# Tuning a nanobody against a rhodanese domain

The target is a rhodanese domain-containing protein from Odontellaceae, possibly one domain of a longer chain: MDLSSKEEVRKAASDPRVVFIDVRSHEEVSLKSLKRPYIHAPCVVTECNRLEEEGEKLVPEKDVPIVLFCRSGRRASKAKEVLQGMGYTNIFNAGGITDLDHLFED

The starting binder is a 112-residue nanobody: EVQLVESGGGLVQAGGSLRLSCVASGITISNNQLAWYRQPPGNERDWVATIAGDRTAYADSVKGRFTVSRDNAKNTLYLQMNSLEPEDTATYYCWDLNNVIWGQGTLVTVSS

The predicted pose of the binder on its target:
């Protein structure tokens, strides 16, 4: 599992252009979602169809910071692989939504 | 239906100012990550400015001249463009990251 460090994620999140992508299921998002702007692109550990099919539409620029998260980071690791294969160059795996929320606490 | 509609473009002399508006309907943009892009004639669409919460970022070519802002009560994104140069001539588009939608664009022509 390819988790980025907390410092890398914090630096990426401080960029106003950051793209947060929640790769959890629709049900998981309906129960709890990030309180910052995000794109929902569900993945399973073997595939990320929306990112594969719509990635350039969802994230028009290849070098903006992208912060991926799910419950634990496994689906986010798959999403990182997919986006790297599409030419995105600035991608971070933040692990779980709970880990990411702690970074935003006052 | 959900849409973003830009307005405020037009012909202006170099050194002048314009304020562009992007009005959202069918969605609320108050907490969204929003951006302005521009497409000069015959060229690719370039990023201009982004606003997310209280944070903003600008392309180097427009820093100090352009200001992005939002009026949540009017569900409207703005771009204040000062000290316009002929190189700012482009169609300007607004973008809503959360809903993954573009506006239709508004043309700005800056004459020398």
């Amino acid at each position: 599992m390819d988790l980025s460090s907390k410092e890398e994620v914090r630096k990426a999140a401080s960029d106003p252009r950051v793209v947060f992508i929640d790769v959890r299921s629709h049900e998981e998002v309906s129960l709890k979602s990030l309180k910052r702007p995000y794109i929902h692109a569900p993945c399973v550990v073997t595939e990320c169809n929306r990112l594969e099919e719509e990635g350039e539409k969802l994230v028009p620029e290849k070098d903006v910071p992208i912060v991926l998260f799910c419950r634990s980071g496994r689906r986010a690791s798959k999403a990182k692989e997919v986006l790297q294969g599409m030419g995105y160059t600035n991608i971070f795996n933040a692990g779980g939504i709970t880990d990411l929320d702690h970074l935003f606490e006052d | 239906e959900v849409q973003l509609v830009e307005s405020g473009g037009g012909l202006v002399q170099a050194g002048g100012s314009l304020r562009l508006s992007c009005v959202a309907s069918g969605i609320t943009i108050s907490n969204n990550q929003l951006a302005w892009y521009r497409q000069p004639p015959g060229n690719e669409r370039d990023w201009v400015a982004t606003i997310a919460g209280d944070r903003t970022a600008y392309a180097d070519s427009v820093k100090g001249r352009f200001t992005v802002s939002r009026d949540n009560a009017k569900n409207t994104l703005y771009l204040q463009m000062n000290s316009l140069e002929p190189e700012d001539t482009a169609t300007y588009y607004c973008w809503d990251l959360n809903n993954v939608i573009w506006g239709q664009g508004t043309l700005v022509t800056v004459s020398s």

The site centres on two target loops, one carrying Pro16, Arg17 and Val18 and the other Arg36 and Pro37. The nanobody's Gln33, in CDR1, hydrogen-bonds to the backbone of the first, with CDR2 alongside. CDR3 reaches the target's strand residues Val19 and Ile39 and helix residues Lys57 and Leu58, while framework aromatics cover its Pro60 and Glu61. Numbering is sequential along each chain rather than by an antibody scheme.

Every structure and binding effect here is computed, not measured. Each variant mutates the incumbent, the best nanobody so far, and is compared with it.

## Variant 1: Position 52

Tyrosine goes in place of Ala52, a CDR2 residue that only grazes the target's Pro16. Against the target, this variant is predicted to perform better than the starting design, and it becomes the incumbent.

The new ring packs against the target's Arg36 and Pro37, and the nanobody's Gln33 gains a hydrogen bond to Arg36. Aromatic faces pair well with proline and arginine, so tyrosine probably uses a surface that alanine cannot reach.

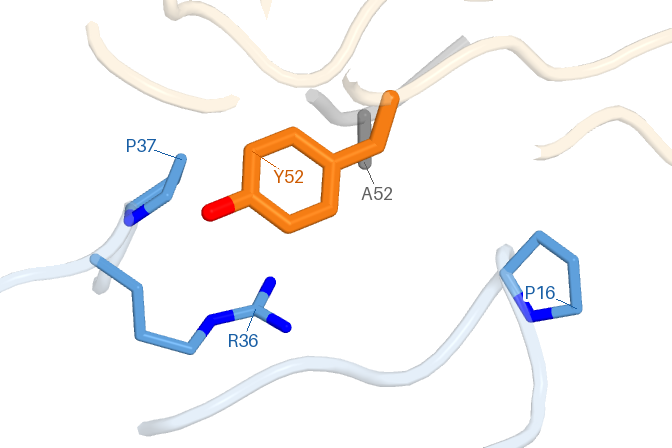
Tyrosine in place of Ala52 beside Pro16, Arg36 and Pro37, with the old side chain gray, the new one orange and target residues blue. Dashes in these pictures mark polar contacts in a single prediction; the discussion ignores those that don't recur across predictions.

## Variant 2: Position 97

Tyrosine goes in place of Leu97, which extends from CDR3 onto the target's Val19, Tyr38 and Ile39. Predicted recognition of the target is far poorer, and leucine stays.

No reliable bound arrangement emerges, so there are no new contacts to read. The larger ring may be hard to accommodate in this version of the nanobody.

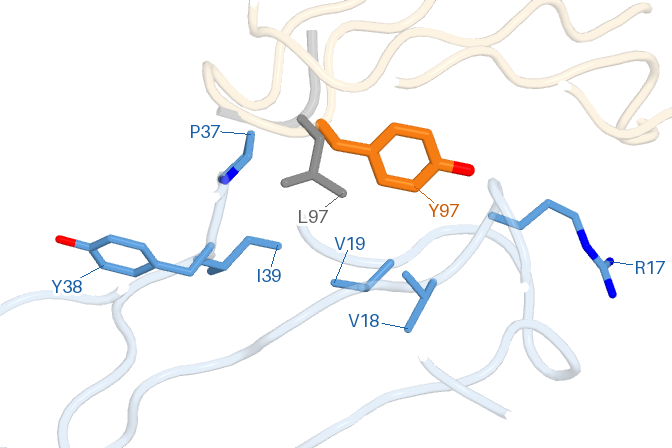
Tyrosine in place of Leu97, with target residues including Val19, Tyr38 and Ile39.

## Variant 3: Positions 32 and 33

CDR1 takes serine in place of Asn32 and leucine in place of Gln33. Asn32 just brushes the target's Pro37. Gln33 packs against that proline and hydrogen-bonds to Arg36 and the backbone of Pro16, Arg17 and Val18. With this pair, the binder is expected to bind far less tightly, and both mutations are dropped.

The complex has no dependable structure. Leucine's side chain cannot form hydrogen bonds, making it the likelier culprit, though serine may contribute.

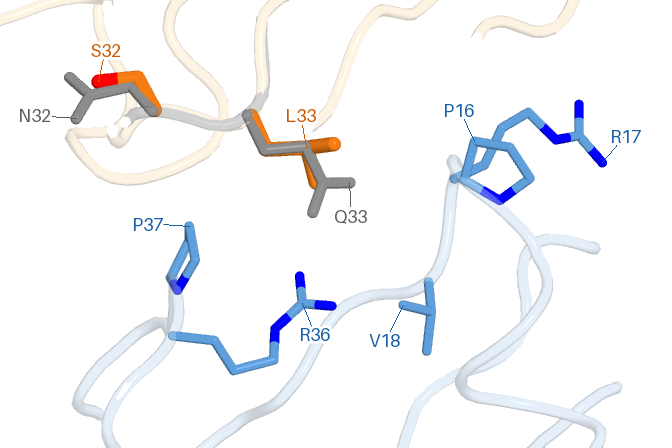
Serine in place of Asn32 and leucine in place of Gln33, overlaid on the incumbent's pose near the target's Pro16, Arg17, Val18, Arg36 and Pro37.

## Variant 4: Position 33

Arginine goes in place of Gln33, the residue bridging the two target loops. The computed effect on binding is strongly unfavorable, so glutamine remains.

The nanobody finds no convincing placement. Glutamine's amide both donates and accepts hydrogen bonds, whereas arginine's longer side chain only donates. It would also bring positive charge near the target's Arg17 and Arg36, so size and chemistry probably both count against it.

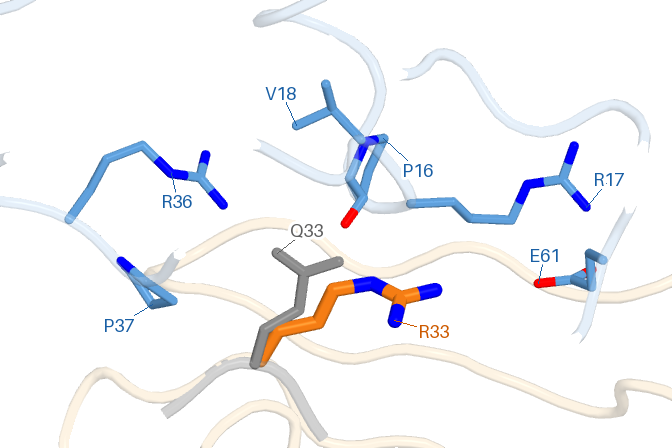
Arginine in place of Gln33, overlaid on the incumbent's pose near target residues including Arg17, Val18 and Arg36.

## Variant 5: Positions 55 and 99

Here we have lysine in place of Arg55 and serine in place of Asn99. Arg55, in CDR2, hydrogen-bonds to the backbone of the target's Ala13 and Ser14, packs against Pro16 and lies near the like-charged Arg36. Asn99, in CDR3, has no lasting contact. When you put both into the binder, predicted affinity roughly holds, and the incumbent stands.

Lysine keeps only the Pro16 packing, and serine stays clear of the target. Losing the hydrogen bonds may be offset by less repulsion from Arg36.

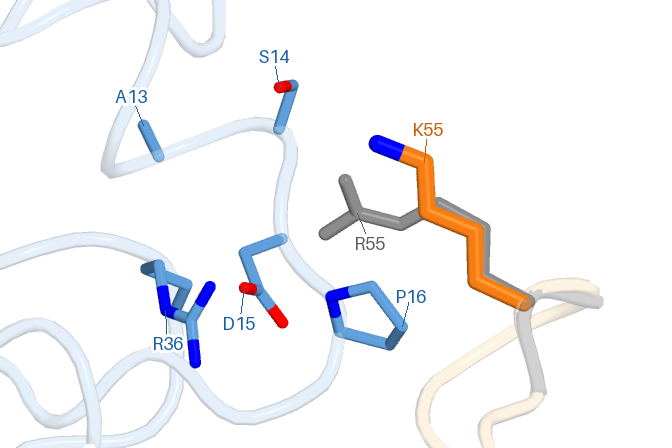
Lysine in place of Arg55, with target residues including Ala13, Ser14, Pro16 and Arg36.

## Variant 6: Positions 50 and 98

Phenylalanine goes in place of Thr50, which rests on the target's Arg17 from CDR2, and glutamate in place of Asn98, which rests on its Pro37 from CDR3. This variant is predicted to perform far worse than the incumbent and is set aside.

Its docking is too uncertain to interpret. The ring could crowd Arg17, or the new charge could sit poorly against proline, but the two effects cannot be separated.

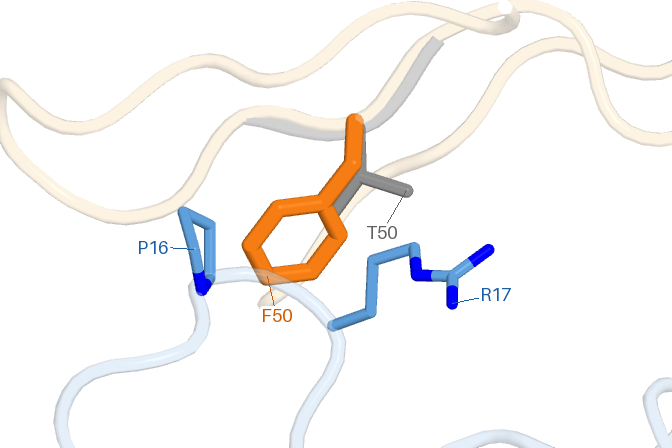
Phenylalanine in place of Thr50, overlaid on the incumbent's pose beside the target's Pro16 and Arg17.

## Variant 7: Positions 55 and 97

Glutamate goes in place of Arg55, which contacts the target's Ala13, Ser14 and Pro16, and lysine in place of Leu97, which covers its Val19, Tyr38 and Ile39. Modelled recognition is much poorer, and neither mutation is kept.

No trustworthy complex forms. Glutamate might complement the target's Arg36, but lysine puts a charge against a hydrophobic patch, which could outweigh any such gain.

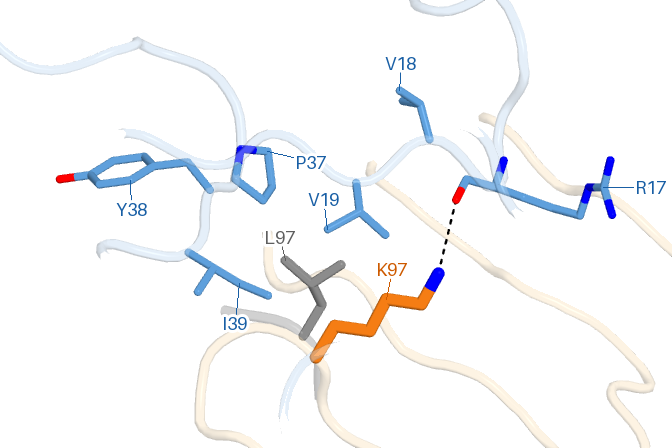
Lysine in place of Leu97, with target residues including Arg17, Val19, Tyr38 and Ile39.

## Variant 8: Positions 52 and 55

Alanine returns in place of Tyr52, which lies on the target's Arg36 and Pro37. Lysine goes in place of Arg55, the hydrogen-bond partner of its Ala13 and Ser14. The binder is predicted to bind less tightly, so the incumbent stays.

Alanine merely skims the target's Pro16, and lysine packs there without hydrogen bonds. Since variant 5 tolerated this lysine, the missing ring is the probable cause.

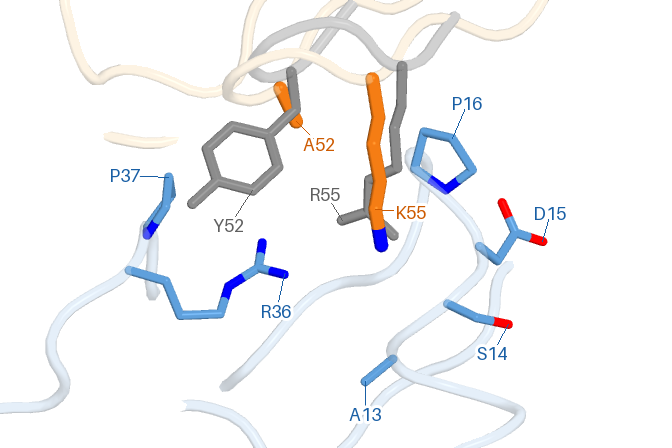
Alanine in place of Tyr52 and lysine in place of Arg55, with target residues including Ser14, Pro16, Arg36 and Pro37.

## Variant 9: Positions 32 and 98

Alanine goes in place of Asn32, which brushes the target's Pro37, and glutamine in place of Asn98, which packs against it. The computed effect on binding is strongly favorable, and both mutations join the incumbent.

Gln98 keeps the Pro37 contact and adds a hydrogen bond to the backbone of the target's Tyr38, while Ala32 remains peripheral. The nanobody's Ala57 and Trp102 lose their packing on the target's Pro16 and Pro60, respectively. Glutamine's extra methylene plausibly brings its amide within reach of the backbone, although neither mutation is tested alone.

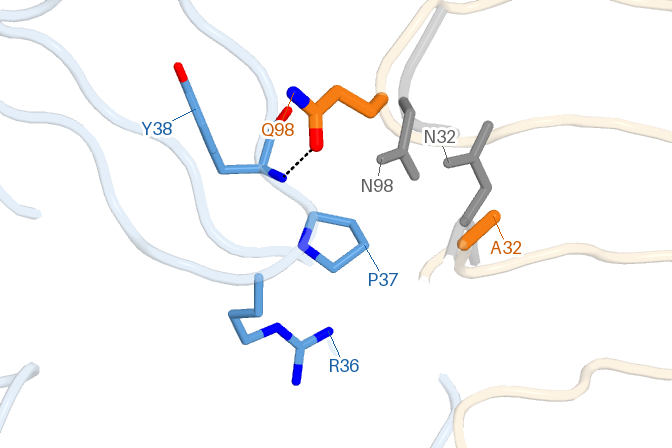
Alanine in place of Asn32 and glutamine in place of Asn98, near the target's Arg36, Pro37 and Tyr38.

## Variant 10: Positions 52 and 55

Glutamate goes in place of Tyr52, the ring on the target's Arg36 and Pro37. Leucine goes in place of Arg55, which now packs against its Ser14 and Pro16 and hydrogen-bonds to the Ser14 backbone. Predicted affinity falls sharply, and the pair is discarded.

The nanobody shifts, and neither new residue keeps a steady contact. Its Tyr37, Trp47 and Val100 also lose the target's Pro60, Glu61 and Lys57, respectively. Removing two CDR2 footholds together seems to unsettle the wider interface.

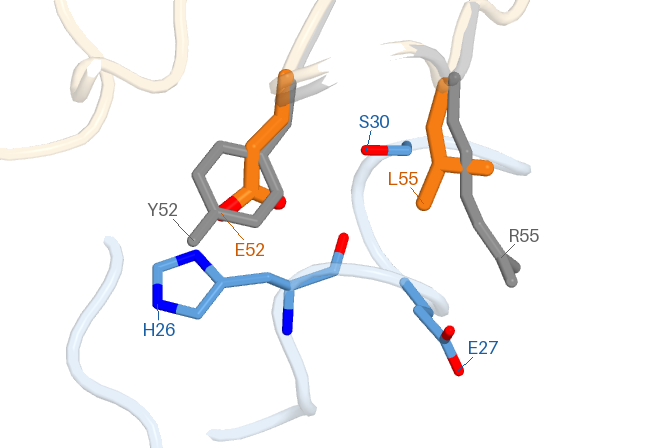
Glutamate in place of Tyr52 and leucine in place of Arg55, with the incumbent overlaid on the variant's pose and the target's His26, Glu27 and Ser30 drawn.

## Variant 11: Positions 97 and 98

CDR3 takes lysine in place of Leu97, which touches the target's Val19, Pro37, Tyr38 and Ile39, and methionine in place of Gln98, the partner of its Pro37 and Tyr38 backbone. This variant is expected to perform far worse than the incumbent and goes no further.

Its position on the target is unresolved. Lysine again faces a hydrophobic surface, and methionine cannot reproduce the amide's hydrogen bond, so either could be responsible.

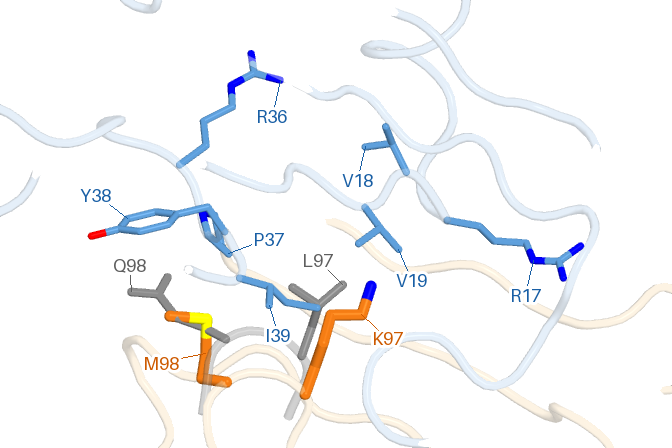
Lysine in place of Leu97 and methionine in place of Gln98, with target residues including Val19, Pro37, Tyr38 and Ile39.

## Variant 12: Positions 55 and 97

Lysine goes in place of Arg55, which contacts the target's Ser14 and Pro16, and tyrosine in place of Leu97, which spans its Val19 and Pro37 through Ile39. Predicted recognition is better, and the incumbent takes both mutations.

Lys55 retains the Ser14 backbone bond and Pro16 packing. Tyr97 lies against the target's Arg17 and Val19, while the nanobody's Val100 picks up Ile39. The same tyrosine fared very poorly in variant 2, so Ala32, Gln98 or Lys55 presumably helps accommodate it, though the contacts do not show which.

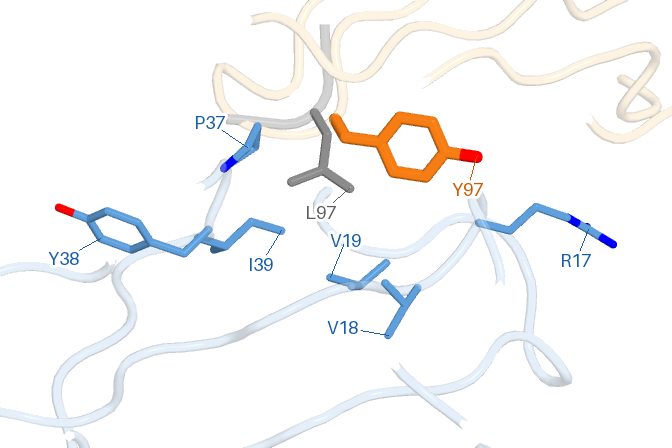
Tyrosine in place of Leu97, with target residues including Arg17, Val19 and Ile39.

## Variant 13: Positions 52 and 56

CDR2 takes isoleucine in place of Tyr52, which covers the target's Arg36 and Pro37, and phenylalanine in place of Thr56, which grazes its Pro16. The binder is predicted to bind far less tightly, leaving the incumbent unchanged.

There is no credible pose to inspect. Branched isoleucine may be a poor substitute for a flat ring, and phenylalanine may add unwelcome bulk.

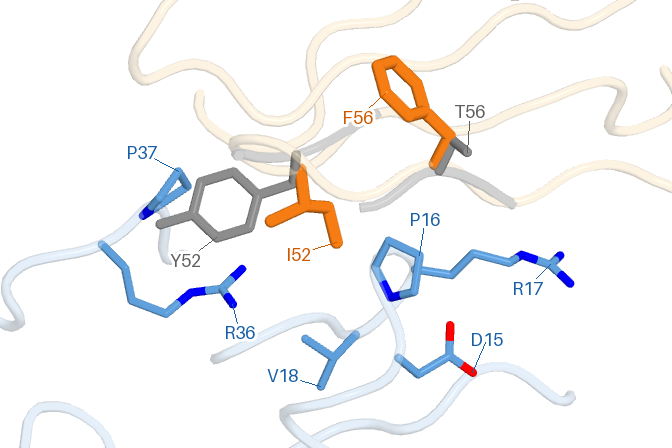
Isoleucine in place of Tyr52 and phenylalanine in place of Thr56, overlaid on the incumbent's pose near target residues including Pro16, Arg36 and Pro37.

## Variant 14: Positions 32 and 97

Glutamate goes in place of Ala32, at the fringe of the target's Pro37, and tryptophan in place of Tyr97, which packs against its Arg17 and Val19. The modelled effect on binding is strongly unfavorable, and neither is adopted.

Glu32 still only brushes Pro37. Trp97 keeps Val19 but trades Arg17 for the target's Val59. The larger ring may fit less well, though the added charge could also be costly.

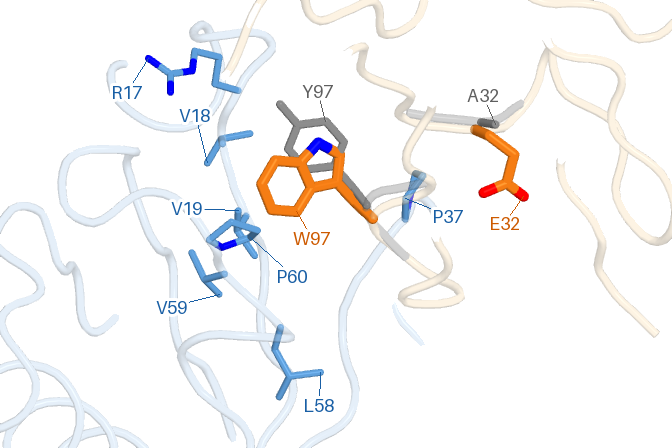
Glutamate in place of Ala32 and tryptophan in place of Tyr97, with target residues including Arg17, Val19, Pro37 and Val59.

## Variant 15: Positions 32 and 52

Proline goes in place of Ala32, which skims the target's Pro37, and lysine in place of Tyr52, which rests on its Arg36 and Pro37. With these in the binder, predicted affinity falls steeply, so the incumbent remains.

Pro32 makes no stable contact, and Lys52 packs against the target's Pro16, near the like-charged Arg36. The nanobody's Gln33 loses both its Arg36 bond and its Pro37 packing. Repulsion, the missing ring and a proline-constrained CDR1 could all contribute.

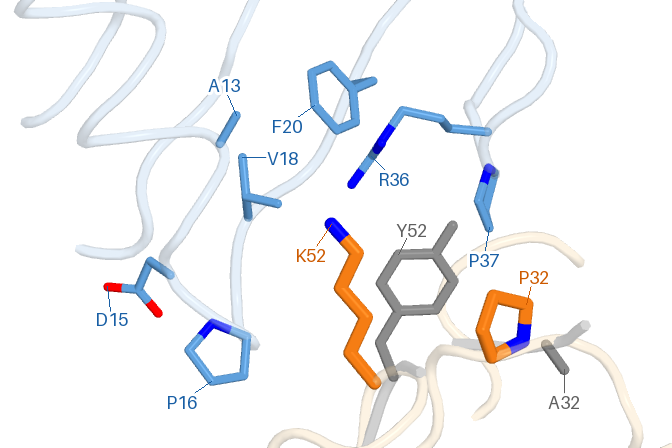
Proline in place of Ala32 and lysine in place of Tyr52, with target residues including Pro16, Arg36 and Pro37.

## Variant 16: Position 52

Phenylalanine goes in place of Tyr52, removing the hydroxyl from the ring that meets the target's Arg36 and Pro37. This variant is predicted to perform about on par with the incumbent, which keeps its tyrosine.

Phenylalanine packs against the same two residues, suggesting that the ring does the work and the hydroxyl is dispensable.

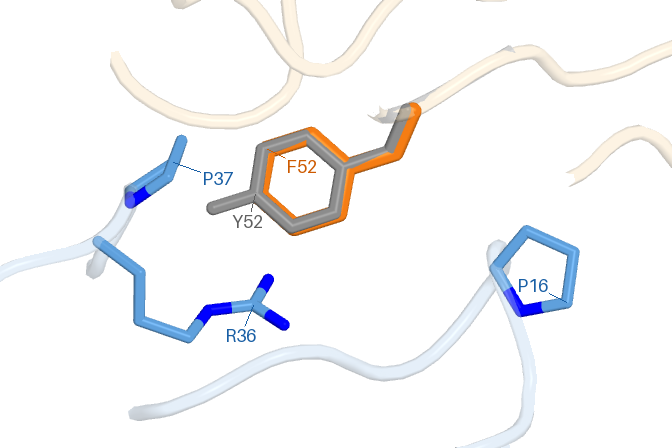
Phenylalanine in place of Tyr52, beside the target's Pro16, Arg36 and Pro37.

## Variant 17: Position 31

Isoleucine goes in place of Asn31, a CDR1 residue in glancing contact with the target's Pro37. Predicted recognition is essentially intact, and the mutation is not carried forward.

Isoleucine hardly reaches Pro37 either, so this position is probably too peripheral for extra hydrophobicity to matter.

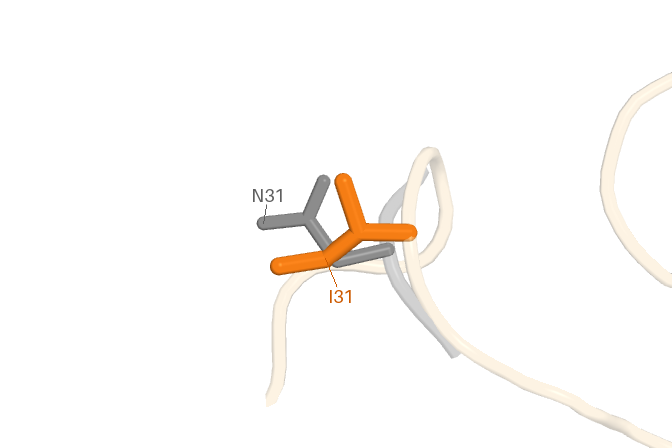
Isoleucine in place of Asn31, with no target residue close enough to draw.

## What this target wants

The best design is variant 12, which carries Ala32, Tyr52, Lys55, Tyr97 and Gln98. It is predicted to bind far better than the starting nanobody, with a confidently modelled interface.

Its sequence is: EVQLVESGGGLVQAGGSLRLSCVASGITISNAQLAWYRQPPGNERDWVATIYGDKTAYADSVKGRFTVSRDNAKNTLYLQMNSLEPEDTATYYCWDYQNVIWGQGTLVTVSS

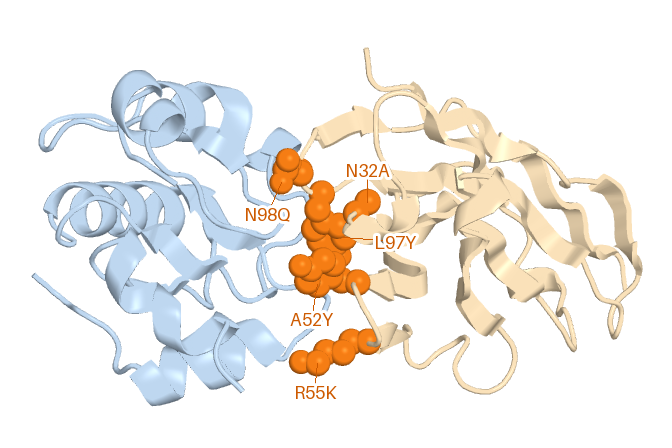
The final complex, with the target pale blue, the binder pale orange and side chains that differ from the start as orange spheres.

The predictions favor neutral amides that reach the target's backbone. The nanobody's Gln33 bonds to the backbone of Pro16 and Val18, as well as to Arg36, and its Gln98 bonds to the backbone of Tyr38. They also favor tyrosine or phenylalanine at binder position 52, over the target's Arg36 and Pro37, and lysine or arginine at 55, beside its Ser14 and Pro16.

Binder position 97 suits an uncharged side chain on the target's Val19: leucine, or tyrosine when accompanied by Ala32, Lys55 and Gln98. The nanobody's Tyr37, Trp47, Thr50, Trp95 and Val100 complete the interface, though only Thr50 is ever varied among them.

The predictions argue most directly against arginine at binder position 33 and against giving up the ring at 52. Lysine or tryptophan at 97, glutamate or proline at 32, and phenylalanine at 50 or 56 also look best avoided, although each is tried only alongside another mutation.